Side-chain changes in a minibinder against a four-helix bundle protein

A phenylalanine near the end of the target chain stood out in a site otherwise rich in charged and aliphatic residues. The target was a four-helix bundle protein from the PVC group, and its partner was a helical minibinder of 64 residues. All structures and binding outcomes here were computational estimates, and none was measured.

Target sequence: MKIHSAKELIVYRKAFELGKLVFELTLRFPREEVYALTSQVRRSSRSVCLNLREAWAKRRYEAHFVSKLTGCDGEVNETDSALDFALVHGYISEEQHKQATQLCCEVGRMLGSMIRDPSPFLIS

Starting binder sequence: DSDLENKLYLAMAQDLDDAKDYLSKLGISDSESEDAFAIAENYSEDGNGVDRAVAYLLRIIESR

Predicted structure:
């Protein structure tokens, strides 16, 4: 008996952990970032999960599935870059940056593998 | 081997049951797949549970 929800995937769970971590880190960001870096990185990190759910709904169509996954990869890369700015501006520690960017890398590696070979996920 | 690593990351991107089927073709037992998923789901300060799971599986394959 198989349960086939995107929420069961490690890639989804790790992306969700990334979104949670970004929220916690951004609580310390200065108020002048509320409508800049804070909002941008919260949006990009959460969009990874949202786009994964959309990709899952489109698994019958390889091109649509891969297109949404490349969108997820783009959002992970945007999140990674925003965290670099947070480090450079002194909003997060080196340890916090390493933790968050390692999550970005793991999610990105899984997304990259899925984009390269989507066949395990497609519904015929 | 980067192609092997990509296959292992692909397995980790699936759910456990499908990953077991996928990894069995690489000579990985169901028990070893379960161990890899447990490693991957561990949250660490460095956020590297999936990387550690892939390293675990690589060691098993290389030890044959």
């Amino acid at each position: 008996m198989k349960i086939h929800s995107a929420k069961e995937l490690i890639v989804y769970r790790k992306a969700f952990e990334l979104g949670k971590l970004v929220f916690e880190l951004t609580l310390r960001f200065p108020r002048e970032e509320v409508y800049a870096l804070t909002s941008q990185v919260r949006r990009s990190s959460r969009s990874v999960c949202l786009n994964l759910r959309e990709a899952w709904a489109k698994r019958r169509y390889e091109a649509h599935f891969v297109s949404k996954l490349t969108g997820c990869d783009g959002e992970v890369n945007e999140t990674d870059s925003a965290l670099d700015f947070a480090l450079v501006h002194g909003y997060i520690s080196e340890e916090q940056h390493k933790q968050a960017t390692q999550l970005c890398c793991e999610v990105g590696r899984m997304l990259g593998s899925m984009i390269r070979d989507p066949s395990p996920f497609l519904i015929s | 081997d980067s192609d092997l690593e990509n296959k292992l990351y692909l397995a980790m991107a699936q759910d456990l049951d499908d990953a077991k089927d996928y990894l069995s073709k690489l000579g990985i037992s169901d028990s070893e797949s379960e161990d890899a998923f447990a490693i991957a789901e561990n949250y660490s300060e460095d956020g590297n549970g999936v990387d550690r799971a892939v390293a675990y599986l690589l060691r098993i394959i290389e030890s044959r």

The binder's first helix lay across target Arg109, Met110, Ser113 and Met114, reaching Pro120 and that phenylalanine, Phe121. Its fourth helix began against target Glu106. Each mutant of the binder was made from, and compared with, the baseline, meaning the best design up to that point.

The first mutant had tyrosine in place of Leu10 and proline in place of Gly47. The leucine, in the first helix, had rested on target Ser113, Met114, Asp117, Pro120 and Phe121, while the loop glycine only grazed the region around target Leu103. Predicted binding was greatly reduced, and no reliable pose emerged. An oversized ring or a stiffened loop could have been responsible.

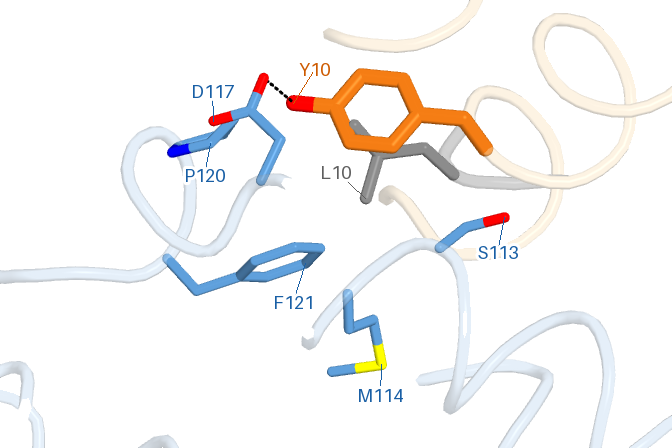
Tyrosine (orange) in place of Leu10 (gray), with target Ser113, Met114, Pro120 and Phe121 in blue. Here and below, any dashes link polar atoms that lie close in one sampled model; a bond that most other predictions lack is treated as absent in the text.

Arginine was tried in place of Val50, a fourth-helix residue that contacted target Lys14, Glu106 and Met110. This mutant was far inferior by the score and could not be placed with confidence. A long, positive side chain probably fitted poorly between the target's lysine and methionine.

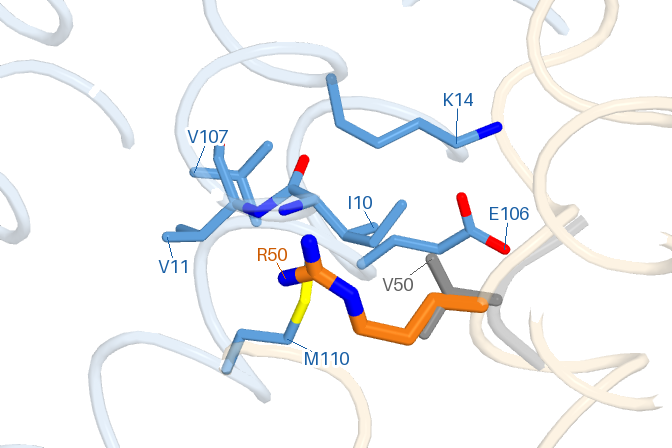
Arginine in place of Val50, overlaid on the baseline pose near target Lys14, Glu106 and Met110.

Tyrosines went in place of both Ala13, which touched target Met110 and Met114 from the first helix, and Ala40, whose third-helix backbone hydrogen-bonded to target Lys14. The pair was predicted to be highly deleterious. No dependable complex was obtained, perhaps because at least one position lacked room for a ring.

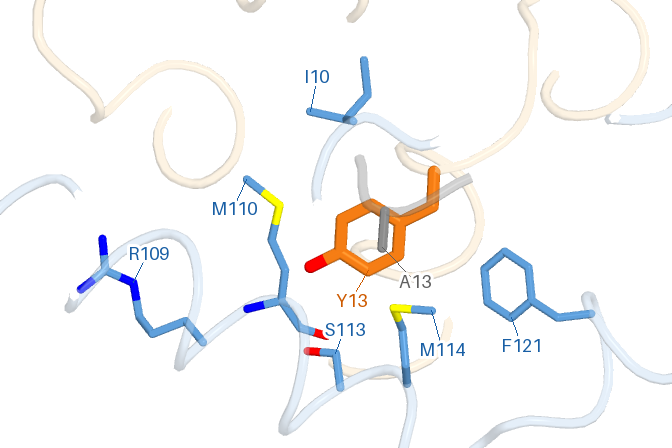
Tyrosine in place of Ala13, with target Met110, Met114 and Phe121.

Valine was put in place of Gln14, which lay against target Pro120 and Phe121 from the loop after the first helix. Predicted binding was much weaker. The valine touched target Met1 and Phe121 but missed Pro120, suggesting that a short, branched side chain could not cover the same surface.

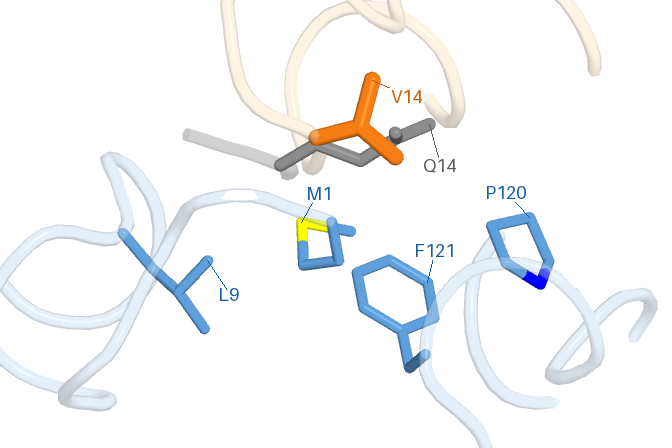
Valine in place of Gln14, with target Met1, Pro120 and Phe121.

The next mutant carried phenylalanine in place of Met12, a first-helix residue that only brushed target Ile10 and Met110. It was predicted to bind far better and became the baseline. The ring itself merely skimmed target Ile10, Val11 and Met110, but its neighbors found new partners. Binder Ala13 met target Val11, binder Gln14 formed a hydrogen bond between its backbone and that of target Ile10, and binder Asp15 hydrogen-bonded to target His4. Meanwhile, binder Ala13 left target Met110, and binder Phe37 and Glu41 left target Ile10. The ring may therefore have acted indirectly, by reseating the helix and the following loop.

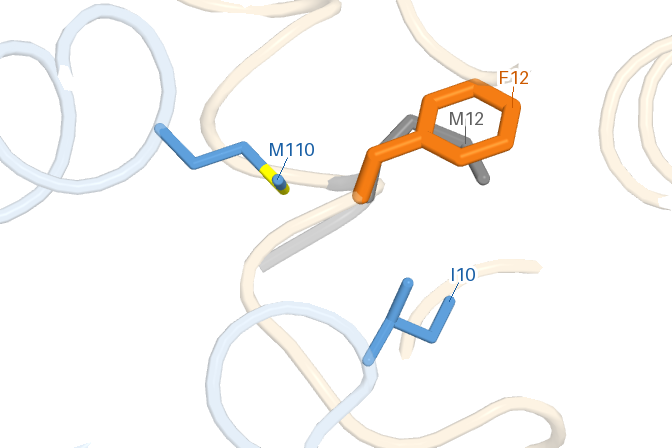
Phenylalanine in place of Met12, with target Ile10 and Met110.

With Phe12 retained, tryptophan was tried in place of Asp51. This fourth-helix aspartate had a salt bridge to target Arg109 and a backbone hydrogen bond to target Glu106, whose like charge lay close by. Predicted binding was sharply reduced. Tryptophan made no lasting contact with the target, so the lost polar interactions probably outweighed any relief from repulsion.

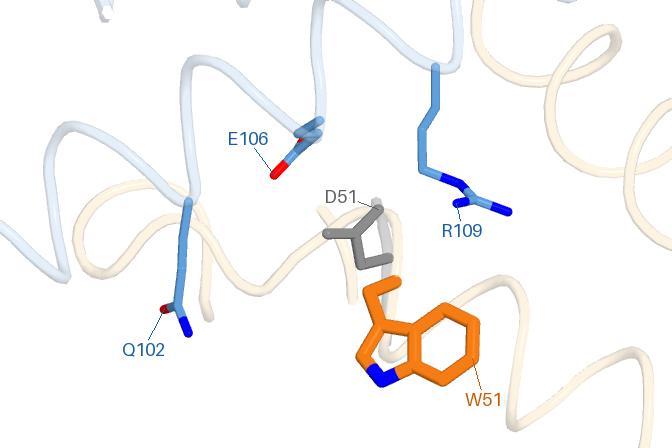
Tryptophan in place of Asp51, with target Gln102, Glu106 and Arg109.

Isoleucine went in place of Gln14, which now bonded to the backbone of target Ile10 besides touching Pro120 and Phe121. The mutant was predicted to bind much worse. Like valine, isoleucine contacted target Met1 and Phe121 without Pro120, and the backbone bond disappeared. Branching close to the main chain may have disfavored the loop's shape.

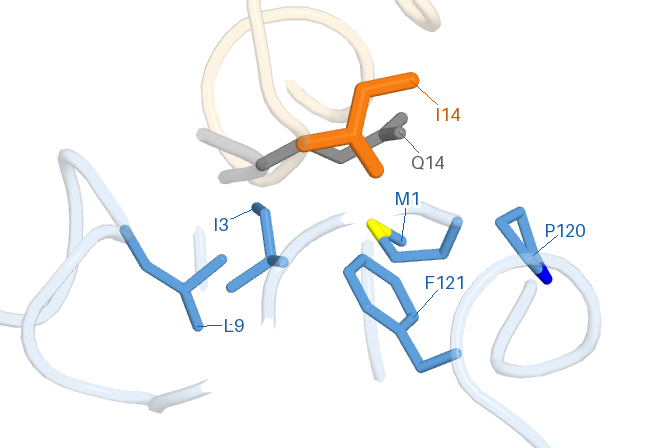
Isoleucine in place of Gln14, with target Met1, Ile3, Pro120 and Phe121.

Arginine in place of Leu10 altered the residue spanning target Met114, Pro120 and Phe121. By the score, the result was far inferior. Arginine added hydrogen bonds to the backbone of target Ser113 and Asp117 but lost Met114, and binder Gln14 released target Ile10 and Pro120. The new polar bonds apparently could not replace leucine's hydrophobic fit.

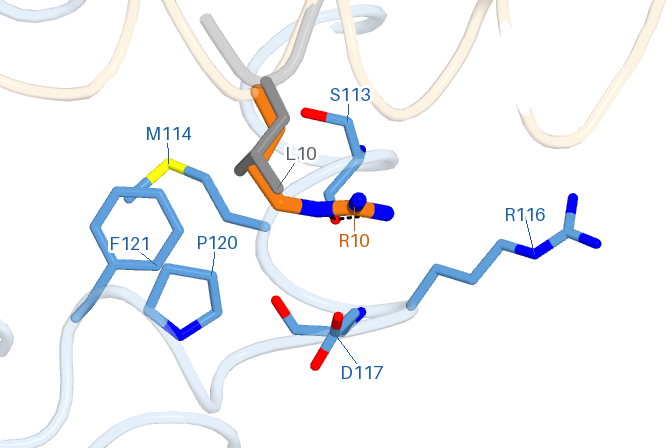
Arginine in place of Leu10, with target Ser113, Met114, Asp117 and Phe121.

Aspartate was then put in place of Gln14, the loop's link to target Ile10, Pro120 and Phe121. The change was predicted to be strongly deleterious, and the pose was uncertain. A short, charged side chain was plausibly a poor partner for the proline and phenylalanine rings.

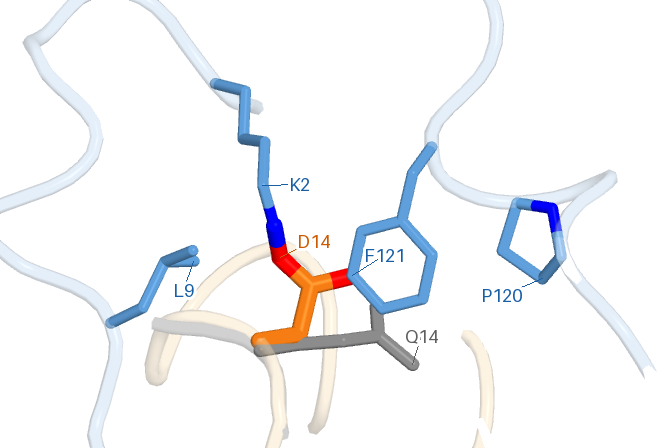
Aspartate in place of Gln14, with target Lys2, Pro120 and Phe121.

Another mutant had histidine in place of Asn48, which leaned on target Gln102 from the fourth helix. Predicted binding was weaker. Histidine kept that contact, while distant binder Asp18 lost its salt bridge to target Lys2. The local contacts did not explain the result.

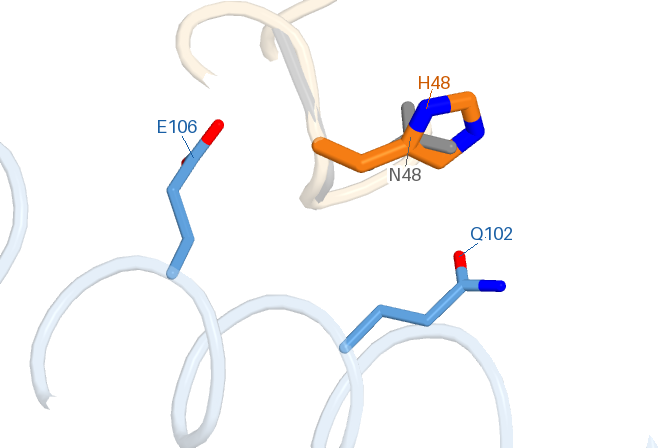
Histidine in place of Asn48, with target Gln102 and Glu106.

Phenylalanine was tried in place of Asp18, the second-helix residue paired with target Lys2. This design was predicted to bind far worse. The ring lay on target Lys2 and Ile3, but the salt bridge was gone, as was the bond from binder Asp15 to target His4. Nonpolar contact seemed a poor exchange for polar pairing here.

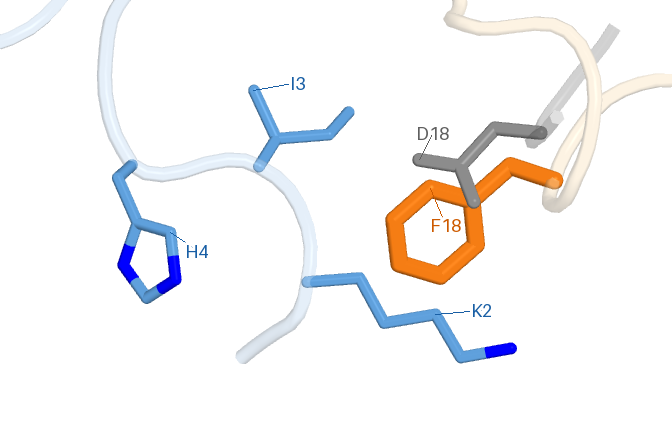
Phenylalanine in place of Asp18, with target Lys2, Ile3 and His4.

Isoleucine went in place of Phe12, which lightly touched target Ile10, Val11 and Met110. Predicted binding was greatly reduced, with no trustworthy pose. Since methionine and isoleucine are also hydrophobic, phenylalanine's advantage probably came from its size or flat shape.

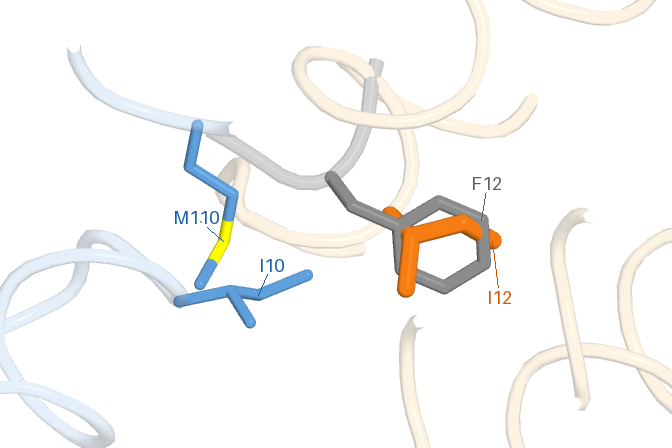
Isoleucine in place of Phe12, overlaid on the baseline pose near target Ile10 and Met110.

Alanine was put in place of Leu10, whose contacts ran from target Ser113 and Met114 across to Phe121. The mutant was far inferior by the score. Alanine preserved the backbone hydrogen bond to target Ser113 but packed only against Phe121. Although binder Phe12 gained contacts with target Ile10 and Val11, a methyl group likely left too much of the patch uncovered.

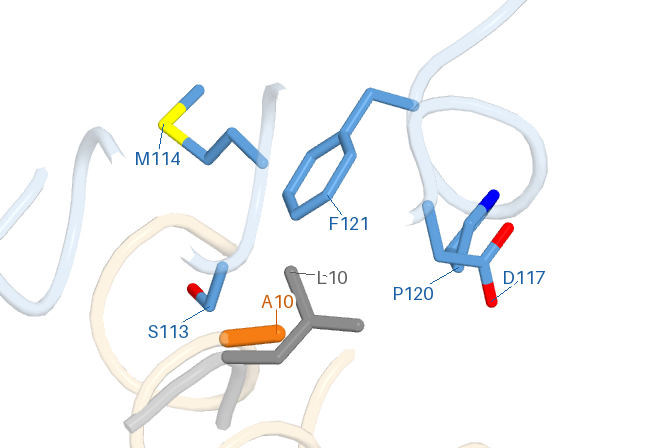
Alanine in place of Leu10, with target Ser113, Met114, Pro120 and Phe121.

Lysines were introduced in place of Ser44, a third-helix residue that grazed target Lys14 and Glu17, and Gly47, now hydrogen-bonded to the backbone of target Leu103. Together they were predicted to be deleterious. Binder Lys44 found no consistent partner, and Lys47 lay against target Gln99 and Leu103 without the backbone bond. The loop may have depended on glycine's flexibility, though neither change was tested alone.

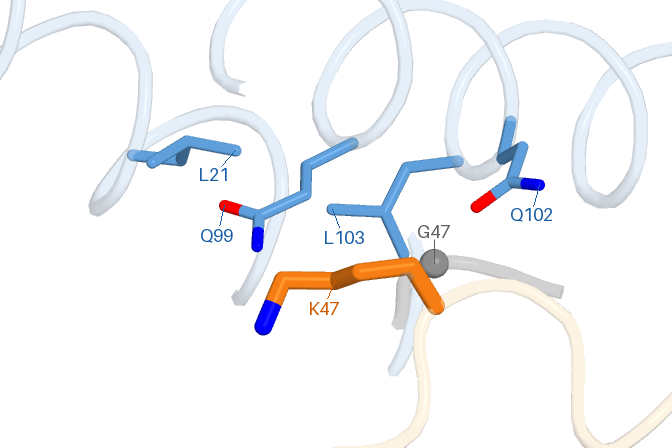
Lysine in place of Gly47, with target Gln99, Gln102 and Leu103.

Leucine in place of Tyr9 was combined with aspartate in place of Glu45. The first-helix tyrosine had covered target Arg109 and Met110, and the third-helix glutamate had a backbone hydrogen bond to target Gln99. Predicted binding was much weaker. Leucine kept the tyrosine's partners and added target Ser113, but binder Leu10 lost its bond to that serine, and the aspartate held no stable contact. Either change could have shifted the interface.

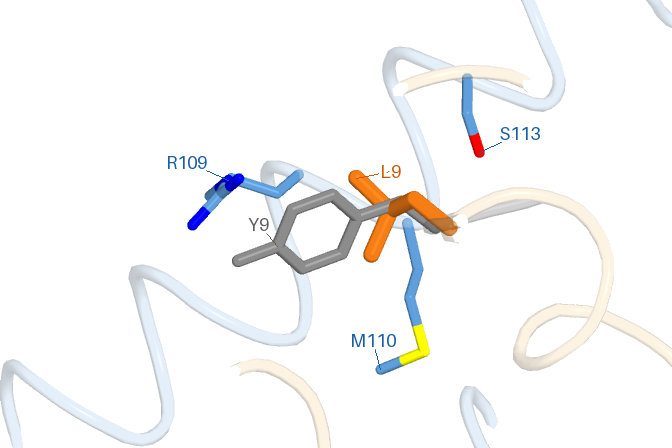
Leucine in place of Tyr9, with target Arg109, Met110 and Ser113.

Histidine was tried in place of Val50, which sat among target Lys14, Glu106 and Met110. This mutant was predicted to bind worse. Histidine retained those partners and reached target Ile10, while binder Gln14 lost target Pro120. Taken with the arginine result, this suggested that a compact, nonpolar side chain suited the position.

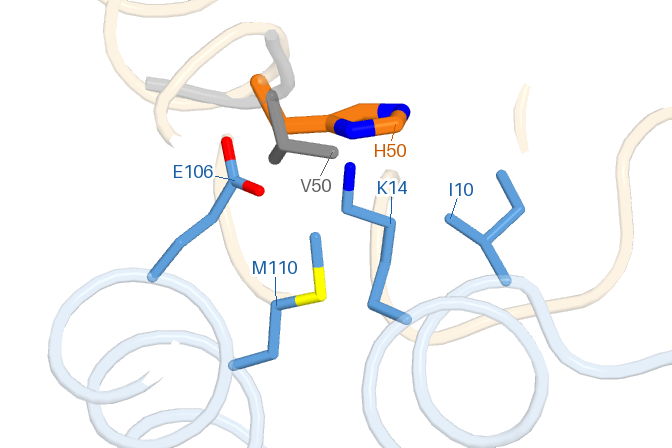
Histidine in place of Val50, with target Ile10, Lys14, Glu106 and Met110.

Valine in place of Asn6 came with lysine in place of Asp46. The asparagine had touched target Arg116 from the first helix, and the aspartate's third-helix backbone had bonded to target Gln102. Predicted binding was improved, and both changes entered the baseline. Valine settled on target Ser113 and lysine kept the backbone bond, although binder Asp18 lost its salt bridge to target Lys2. Better packing or less negative charge near target Glu106 might have helped, but the contributions could not be separated.

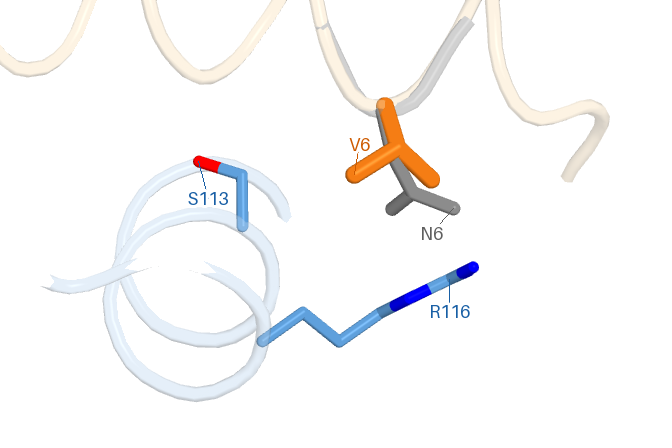
Valine in place of Asn6, with target Ser113 and Arg116.

Serine in place of Asp51 was paired with glutamine in place of Arg52. The aspartate had engaged target Glu106 and Arg109, whereas the binder's arginine had no persistent target contact. The mutant was far inferior by the score and lacked a reliable pose. Losing the salt bridge was a plausible cause, as with tryptophan, but the second change may also have mattered.

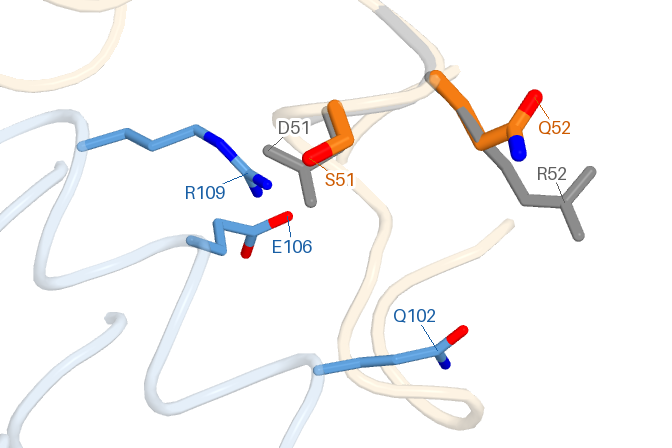
Serine in place of Asp51 and glutamine in place of Arg52, overlaid on the baseline pose near target Gln102, Glu106 and Arg109.

The best design overall carried valine in place of Asn6, phenylalanine in place of Met12 and lysine in place of Asp46. It was predicted to bind far better than the starting design, with a confidently modelled interface.

Final binder sequence: DSDLEVKLYLAFAQDLDDAKDYLSKLGISDSESEDAFAIAENYSEKGNGVDRAVAYLLRIIESR

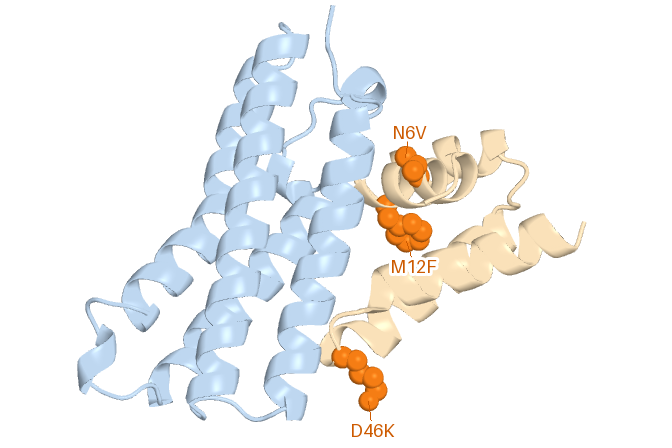
The whole final complex, with the target pale blue, the binder pale orange and the side chains that differ from the start as orange spheres.

The predictions favored a binder anchored in two regions. In the first, binder Leu10 supplied a medium-sized hydrophobic side chain for target Met114, Pro120 and Phe121, while Gln14 offered a long, neutral one that neither branched residues nor aspartate could replace. Phenylalanine was preferred at binder position 12 despite its slight direct contact. In the second region, the predictions favored compact Val50 against target Lys14 and Met110, and acidic Asp51 opposite target Arg109, with the backbones of both bonded to target Glu106.

At the margins, binder Asp18 was preferred to phenylalanine and Asn48 to histidine. Support for binder Val6 and Lys46, and for keeping Tyr9, Ala13 and Gly47, came only from paired changes and was less certain. The predictions argued against shrinking or charging binder position 10, enlarging position 50, and trading salt-bridging aspartates for aromatic rings.